# Shaping a minibinder against a Ferroplasma acyl-CoA hydrolase

The starting design is a helical minibinder of 64 residues, modelled against an acyl-CoA hydrolase from Ferroplasma.

Target: MGKRVSESDVTSEIIVLPGDTNMFGDLYGGRLVEWMDNIGSITAFKHSRKKVVTGSIDNLFFLSPIKLGYIVHLHSFVTYTTKSTMEIEIDVSSENVTTSKSNVTTRAFFTYVALDENGHATEIPEIIPENDIERKRFVDGEKRLELRLQALKSVKADLK

Starting design: SRFRLRHASSAVFAALYEEAREAGDEERIQELREAVAESKYGRAFVGMTAEQILNFMVDYYRNN

In silico complex, binder last:
Amino acid sequence: MGKRVSESDVTSEIIVLPGDTNMFGDLYGGRLVEWMDNIGSITAFKHSRKKVVTGSIDNLFFLSPIKLGYIVHLHSFVTYTTKSTMEIEIDVSSENVTTSKSNVTTRAFFTYVALDENGHATEIPEIIPENDIERKRFVDGEKRLELRLQALKSVKADLK
Amino acid sequence: SRFRLRHASSAVFAALYEEAREAGDEERIQELREAVAESKYGRAFVGMTAEQILNFMVDYYRNN
């Protein structure tokens, strides 16, 4: 029994406040990651209806600074699933409220693991793409998982 | 085997389908339709026939 992408996607808008920035008025990268993880975990919960934990964060690049008073737009949606994991794409753009100019800041892929009451990985609904854009994202997500597993194997080898 | 084929990646399905069509191998084409219908893609790509799924995969790898 699967769920459509639209059943769990989330959109959020956050104004950059003084407490979110360094002394130069630039949004801390760590604060942005926190916002992304929060919205991504909501999408993961809506899809799985289980406790979720972040398993990985991939392809995160800060392409331009985000300034105090900007509006940050976040859009979070499931791209691909395994038996117990969800890959969630989080698209981030920022808007200068004075000029209304928007810039795409980043696109990242967060992997969440669904857990049962005992803290073990548990089964989740399959993602059901409804159109060719979502089907492309599904195949893209399959390929990213393959690369992620290869990279993880390399990291484990280095730590031994 | 047919059991292994239903677990094939999208890249493998695309390559085999394109090869079978170029060869006019109707038996292989039917085998691939059955395999993809039983695969993760057949379950996930609701509303698509096996042929439509295979064509989507071929187009994906030609354009990406």

The binder's third helix and the following loop bring Lys40, Tyr41, Ala44 and Phe45 against the target's Phe138, while its fourth helix lays Phe56 and Tyr60 along the target helix running from Asp132 to Lys143. Binder Ser10 hydrogen-bonds to target Glu142, and binder Arg43 forms a salt bridge with target Glu126.

Every structure here, and every gain, loss or tie, comes from computation rather than measurement. The baseline is the best design so far.

## 1. Phe56Trp/Tyr61Phe

Phe56Trp/Tyr61Phe sends computed binding sharply down. The baseline's Phe56 rests on target Asp132 and Arg135, while Tyr61 only grazes the target. The larger indole may fit poorly, but without a reliable pose neither replacement can be singled out.

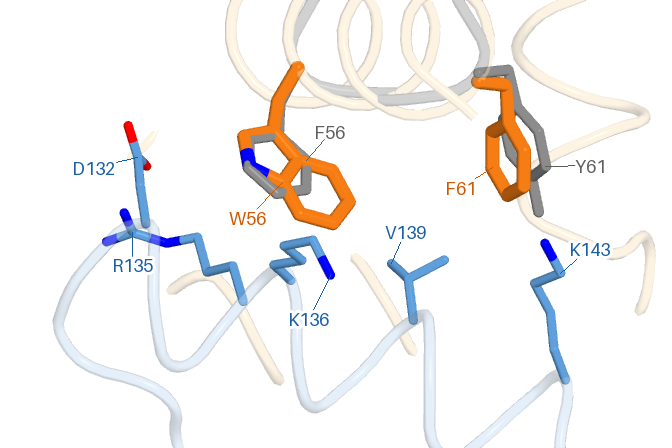
Phe56Trp/Tyr61Phe overlaid on the earlier pose near target Asp132, Arg135 and Val139, with old side chains gray, new ones orange and target residues blue. Here and below, any dashes link polar atoms that lie close in one sampled model; the text counts only contacts that most of the models share.

## 2. Lys40Glu/Arg43Asn/Phe56Ile

Lys40Glu/Arg43Asn/Phe56Ile is predicted to diminish binding greatly, and the complex becomes uncertain. Lys40 had touched target Tyr80, Phe138 and the Thr81 backbone, and Arg43 had paired with target Glu126. Losing both positive charges beside an acidic residue could be costly, as could losing the ring at 56.

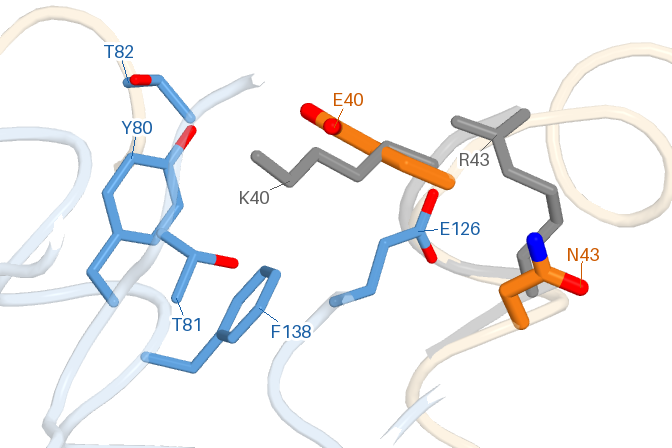
Lys40Glu and Arg43Asn superimposed on the earlier pose, near target Tyr80, Glu126 and Phe138.

## 3. Ser9His/Ala44Glu/Phe45Met

With Ser9His/Ala44Glu/Phe45Met, computed binding drops steeply. No dependable pose remains, but the baseline suggests two causes: glutamate puts charge where Ala44 meets target Phe138, and methionine removes the ring lying against target Pro129, Arg135 and Phe138.

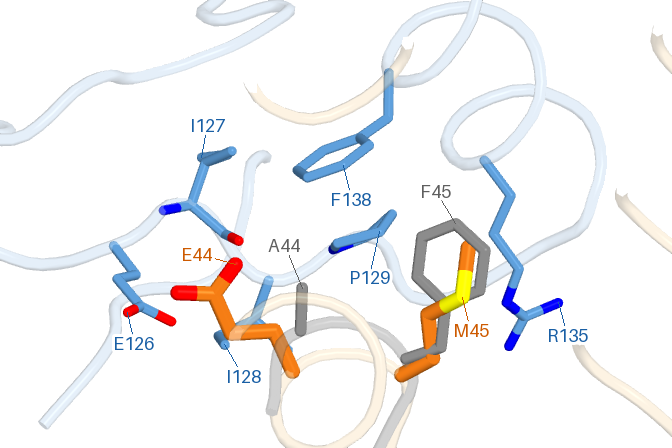
Phe45Met and Ala44Glu laid onto the earlier pose, near target Pro129, Arg135 and Phe138.

## 4. Lys40Met/Tyr41Trp/Ala44Tyr

Computed binding goes down with Lys40Met/Tyr41Trp/Ala44Tyr. Met40 keeps target Tyr80 but loses Phe138 and the Thr81 backbone bond. Trp41 still meets target Phe138 and Glu142, without tyrosine's hydrogen bond. Tyr44 gains a hydrogen bond to target Thr81 and reaches Glu126 and Ile127, which evidently does not rescue the combination.

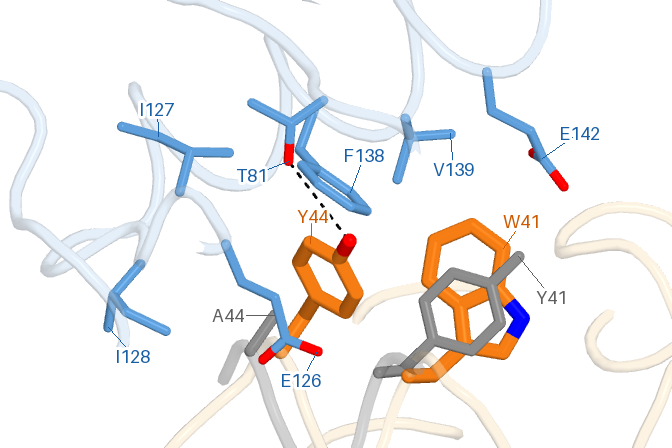
Ala44Tyr and Tyr41Trp with target Thr81, Glu126, Phe138 and Glu142.

## 5. Lys40Leu/Met48Asp

Lys40Leu/Met48Asp brings a large fall in predicted binding and no convincing placement. Leucine cannot reproduce lysine's hydrogen bond to the target's Thr81 backbone. Aspartate might seem a good partner for target Arg135, but it gives up the nonpolar packing Met48 provides there.

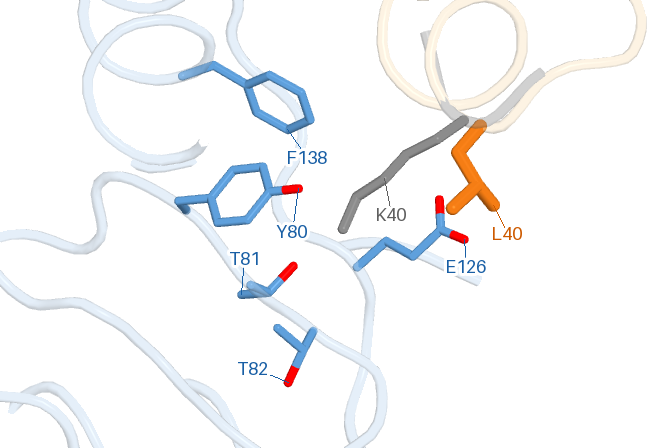
Lys40Leu overlaid on the earlier pose, near target Tyr80, Thr81 and Phe138.

## 6. Ala44Tyr/Tyr60Ile/Asn64Glu

Ala44Tyr/Tyr60Ile/Asn64Glu is predicted to diminish binding. Tyr44 adds contact with target Glu126, and Glu64 forms a salt bridge with target Lys143. However, Ile60 keeps only target Lys136 and Val139, losing Lys143 and the Asp140 hydrogen bond, and binder Ser10 loses its bond to target Glu142. These losses plausibly outweigh the gains.

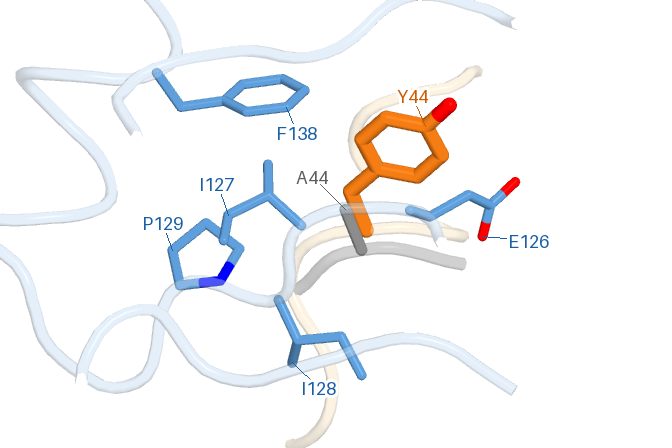
Ala44Tyr beside target Glu126 and Phe138.

## 7. Arg33Lys/Val46Thr

Arg33Lys/Val46Thr is predicted to boost binding and becomes the baseline. Position 33 has no lasting target contact either way, and Thr46 sits on target Ile128 as valine did. Threonine keeps the branched shape while adding a hydroxyl, but the contacts do not explain the gain.

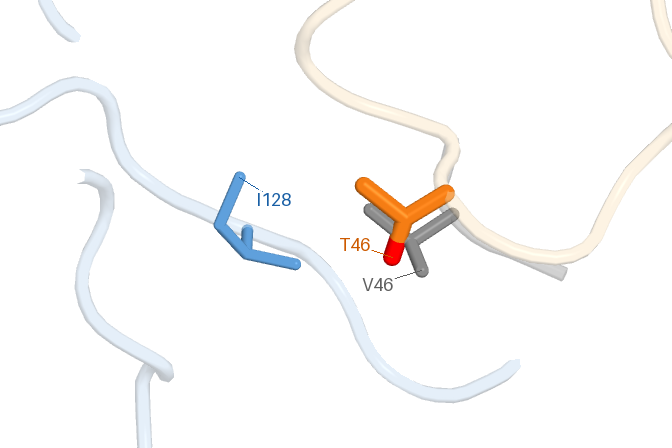
Val46Thr beside target Ile128.

## 8. Ala44Val/Phe56Gln/Tyr61Trp

For Ala44Val/Phe56Gln/Tyr61Trp, computed binding goes far down, and the pose is unresolved. Valine may crowd target Phe138, while glutamine removes the flat surface lying on target Asp132 and Arg135. The share due to the peripheral Trp61 is unknown.

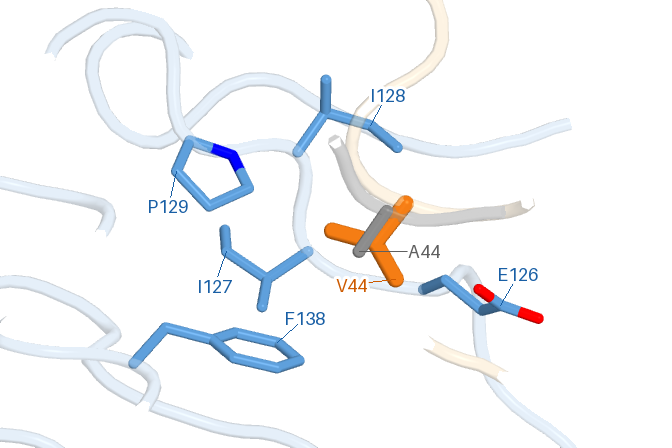
Ala44Val superimposed on the earlier pose, near target Ile128, Pro129 and Phe138.

## 9. Lys40Asp

Lys40Asp alone is predicted to diminish binding severely, leaving no trustworthy pose. In this baseline, Lys40 lies against target Tyr80. Aspartate is probably too short to take its place, and it brings negative charge to a face carrying target Glu126 and Glu142.

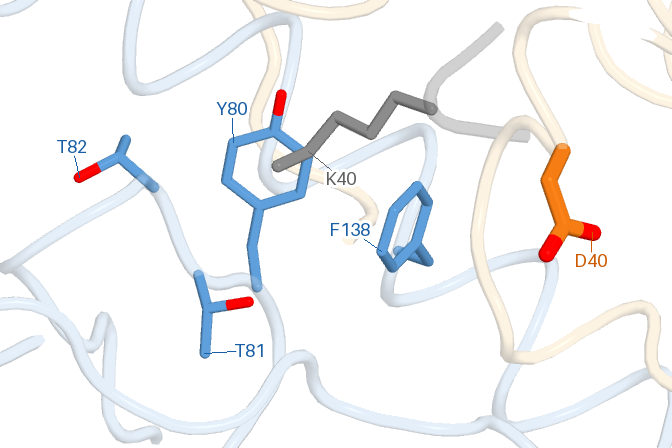
Lys40Asp laid onto the earlier pose, near target Tyr80 and Phe138.

## 10. Ala44Tyr/Phe56Trp

Computed binding falls sharply with Ala44Tyr/Phe56Trp. Tyr44 hydrogen-bonds to target Glu126 but leaves Phe138, and Trp56 trades target Asp132 for Lys136 and Val139. Binder Ser10, Arg43 and Thr46 all lose contacts, suggesting that the added bulk shifts the binder out of its seat.

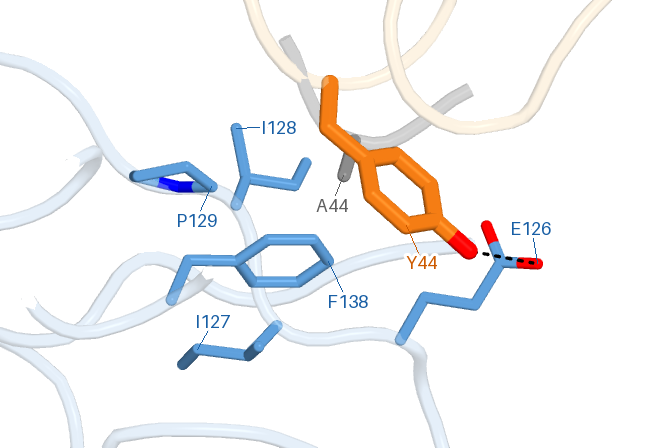
Ala44Tyr with target Glu126, Ile128 and Phe138.

## 11. Lys40Gln/Ala44Tyr

Lys40Gln/Ala44Tyr also takes computed binding steeply down, with no settled pose. Glutamine removes the charge beside target Tyr80, and tyrosine puts a large ring where a methyl meets target Phe138. Ala44Tyr keeps appearing in losing designs, though never on its own.

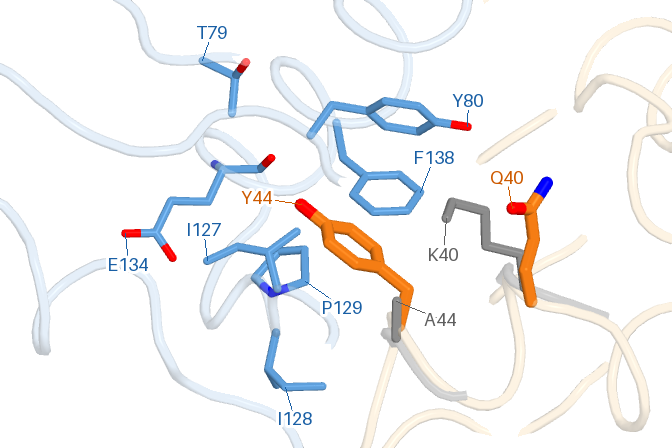
Ala44Tyr and Lys40Gln overlaid on the earlier pose, near target Tyr80 and Phe138.

## 12. Ala37Arg/Tyr41Phe

With Ala37Arg/Tyr41Phe, computed binding goes up, and both replacements carry forward. Phe41 retains the packing on target Phe138 and Glu142, so tyrosine's hydrogen bond to Glu142 appears dispensable. Arg37 makes no persistent target contact, although it could contribute through charge or helix stability. The credit cannot be divided.

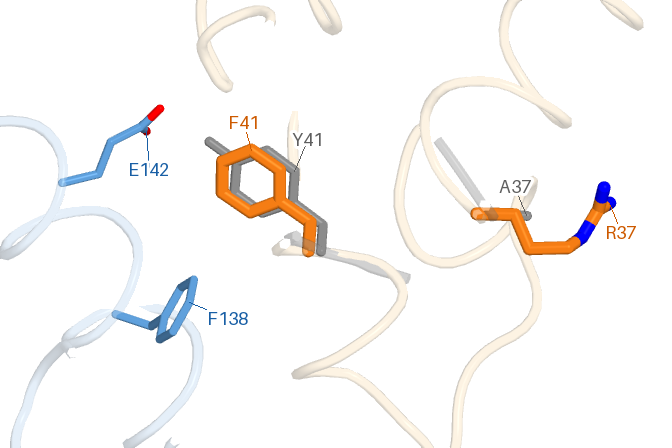
Tyr41Phe and Ala37Arg, with target Phe138 and Glu142.

## 13. Met57Leu

Met57Leu is predicted to boost binding and joins the baseline. Methionine had no stable target contact, and leucine just brushes target Val139. So light a touch explains little; the less flexible leucine may also steady the binder's fourth helix.

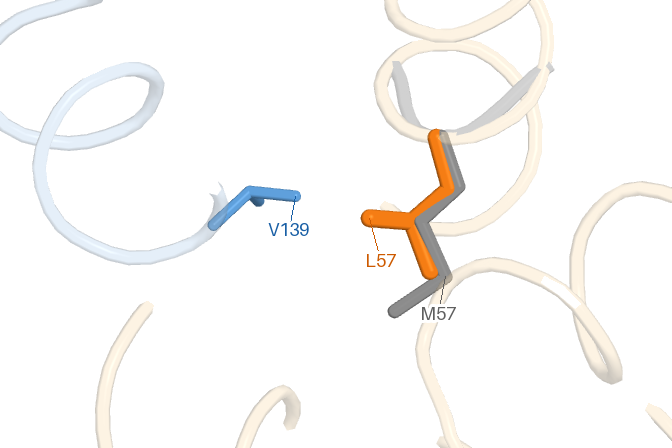
Met57Leu near target Val139.

## 14. Ser9Asn/Val12Thr/Glu27Asp

Computed binding rises with Ser9Asn/Val12Thr/Glu27Asp, giving a new baseline. Ser9 only skimmed target Glu142 and Glu146, whereas the longer Asn9 hydrogen-bonds to Glu146. That bond is the likeliest cause, since positions 12 and 27 make no regular target contact, but it is not tested alone.

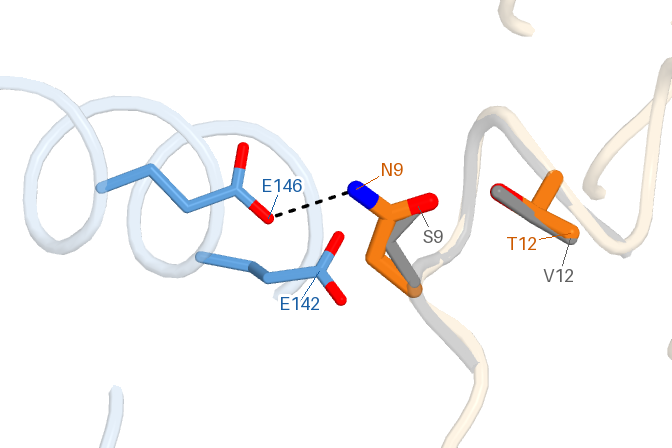
Ser9Asn and Val12Thr, with target Glu142 and Glu146.

## 15. Phe41Ile

Phe41Ile lowers computed binding. Isoleucine still touches target Phe138 but no longer reaches Glu142. Binder Lys40, which in this baseline hydrogen-bonds to target Tyr80 and forms a salt bridge with Glu142, loses both and turns toward Thr81 and Phe138. The ring at 41 thus seems to support its neighbor too.

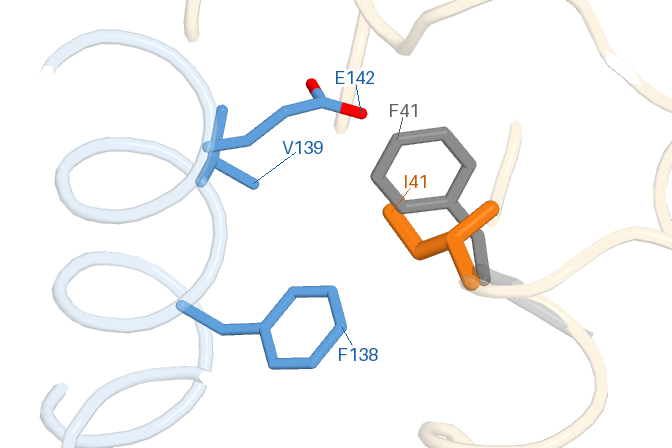
Phe41Ile with target Phe138, Val139 and Glu142.

## 16. Phe45Tyr

Phe45Tyr leaves computed binding essentially unchanged, so the baseline keeps phenylalanine. Tyrosine preserves the contacts with target Pro129, Arg135 and Phe138 and adds a hydrogen bond to the Arg135 backbone. Binder Phe41 meanwhile slips off target Glu142, perhaps offsetting that gain.

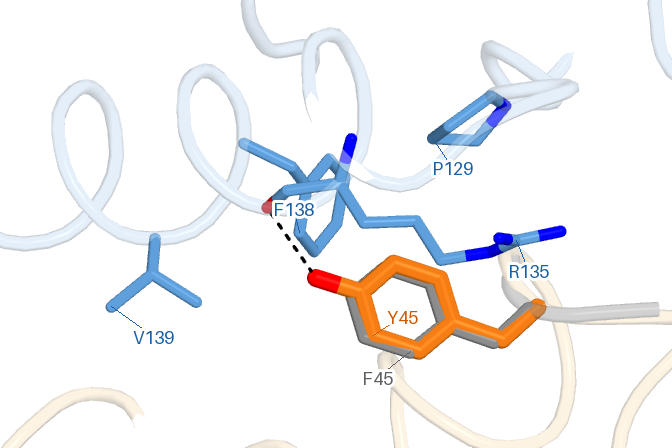
Phe45Tyr among target Pro129, Arg135 and Phe138.

## 17. Phe41Leu/Phe56Leu/Leu57Asn

Phe41Leu/Phe56Leu/Leu57Asn is predicted to diminish binding heavily, and no credible pose emerges. It removes the rings that meet target Phe138 and Arg135 and makes the leucine near target Val139 polar. Any of these could contribute.

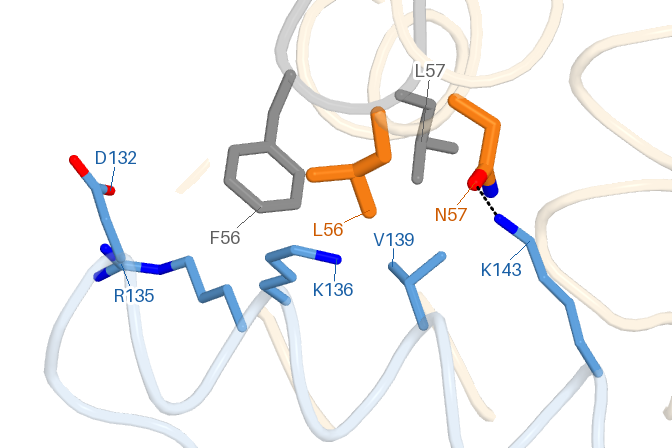
Phe56Leu and Leu57Asn superimposed on the earlier pose, near target Asp132, Arg135 and Val139.

## The final design and the target's preferences

The best design overall is design 14, which carries Ser9Asn/Val12Thr/Glu27Asp/Arg33Lys/Ala37Arg/Tyr41Phe/Val46Thr/Met57Leu. Its computed binding is far above the start's, and its interface is modelled with confidence.

Final design: SRFRLRHANSATFAALYEEAREAGDEDRIQELKEAVRESKFGRAFTGMTAEQILNFLVDYYRNN

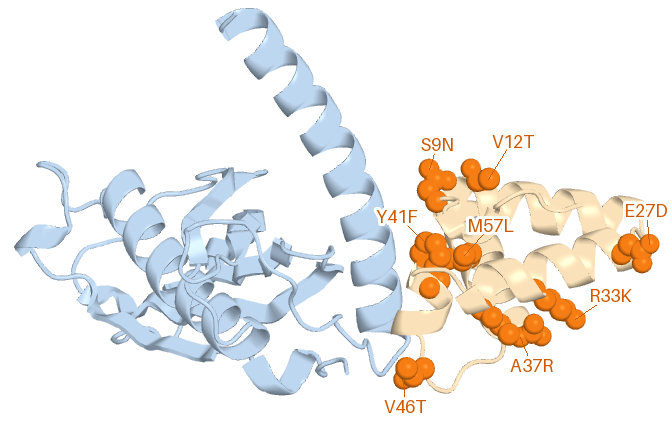
The whole final complex, with the target pale blue, the binder pale orange and side chains that differ from the start as orange spheres.

The predictions favor a compact nonpolar center around the target's Phe138 and Arg135: phenylalanine at binder position 41, alanine at 44, phenylalanine or tyrosine at 45, and phenylalanine at 56. Beside it, the best design keeps Thr46 on target Ile128, Met48 on target Arg135, Leu57 near target Val139, and Tyr60 along the target helix, hydrogen-bonded to Asp140.

The acidic rim appears to suit positive charges and hydrogen-bond donors: binder Lys40 for target Tyr80 and Glu142, binder Arg43 for target Glu126, and binder Asn9 and Ser10 for target Glu146 and Glu142.

The clearest things to avoid, judging by single replacements, are aspartate at 40 and isoleucine at 41. Every other design that replaces Lys40, enlarges Ala44 or alters Phe56 also loses predicted binding, though always with several changes at once. Here the predictions favor conservative changes that preserve the existing fit over bulkier side chains that reach new target residues.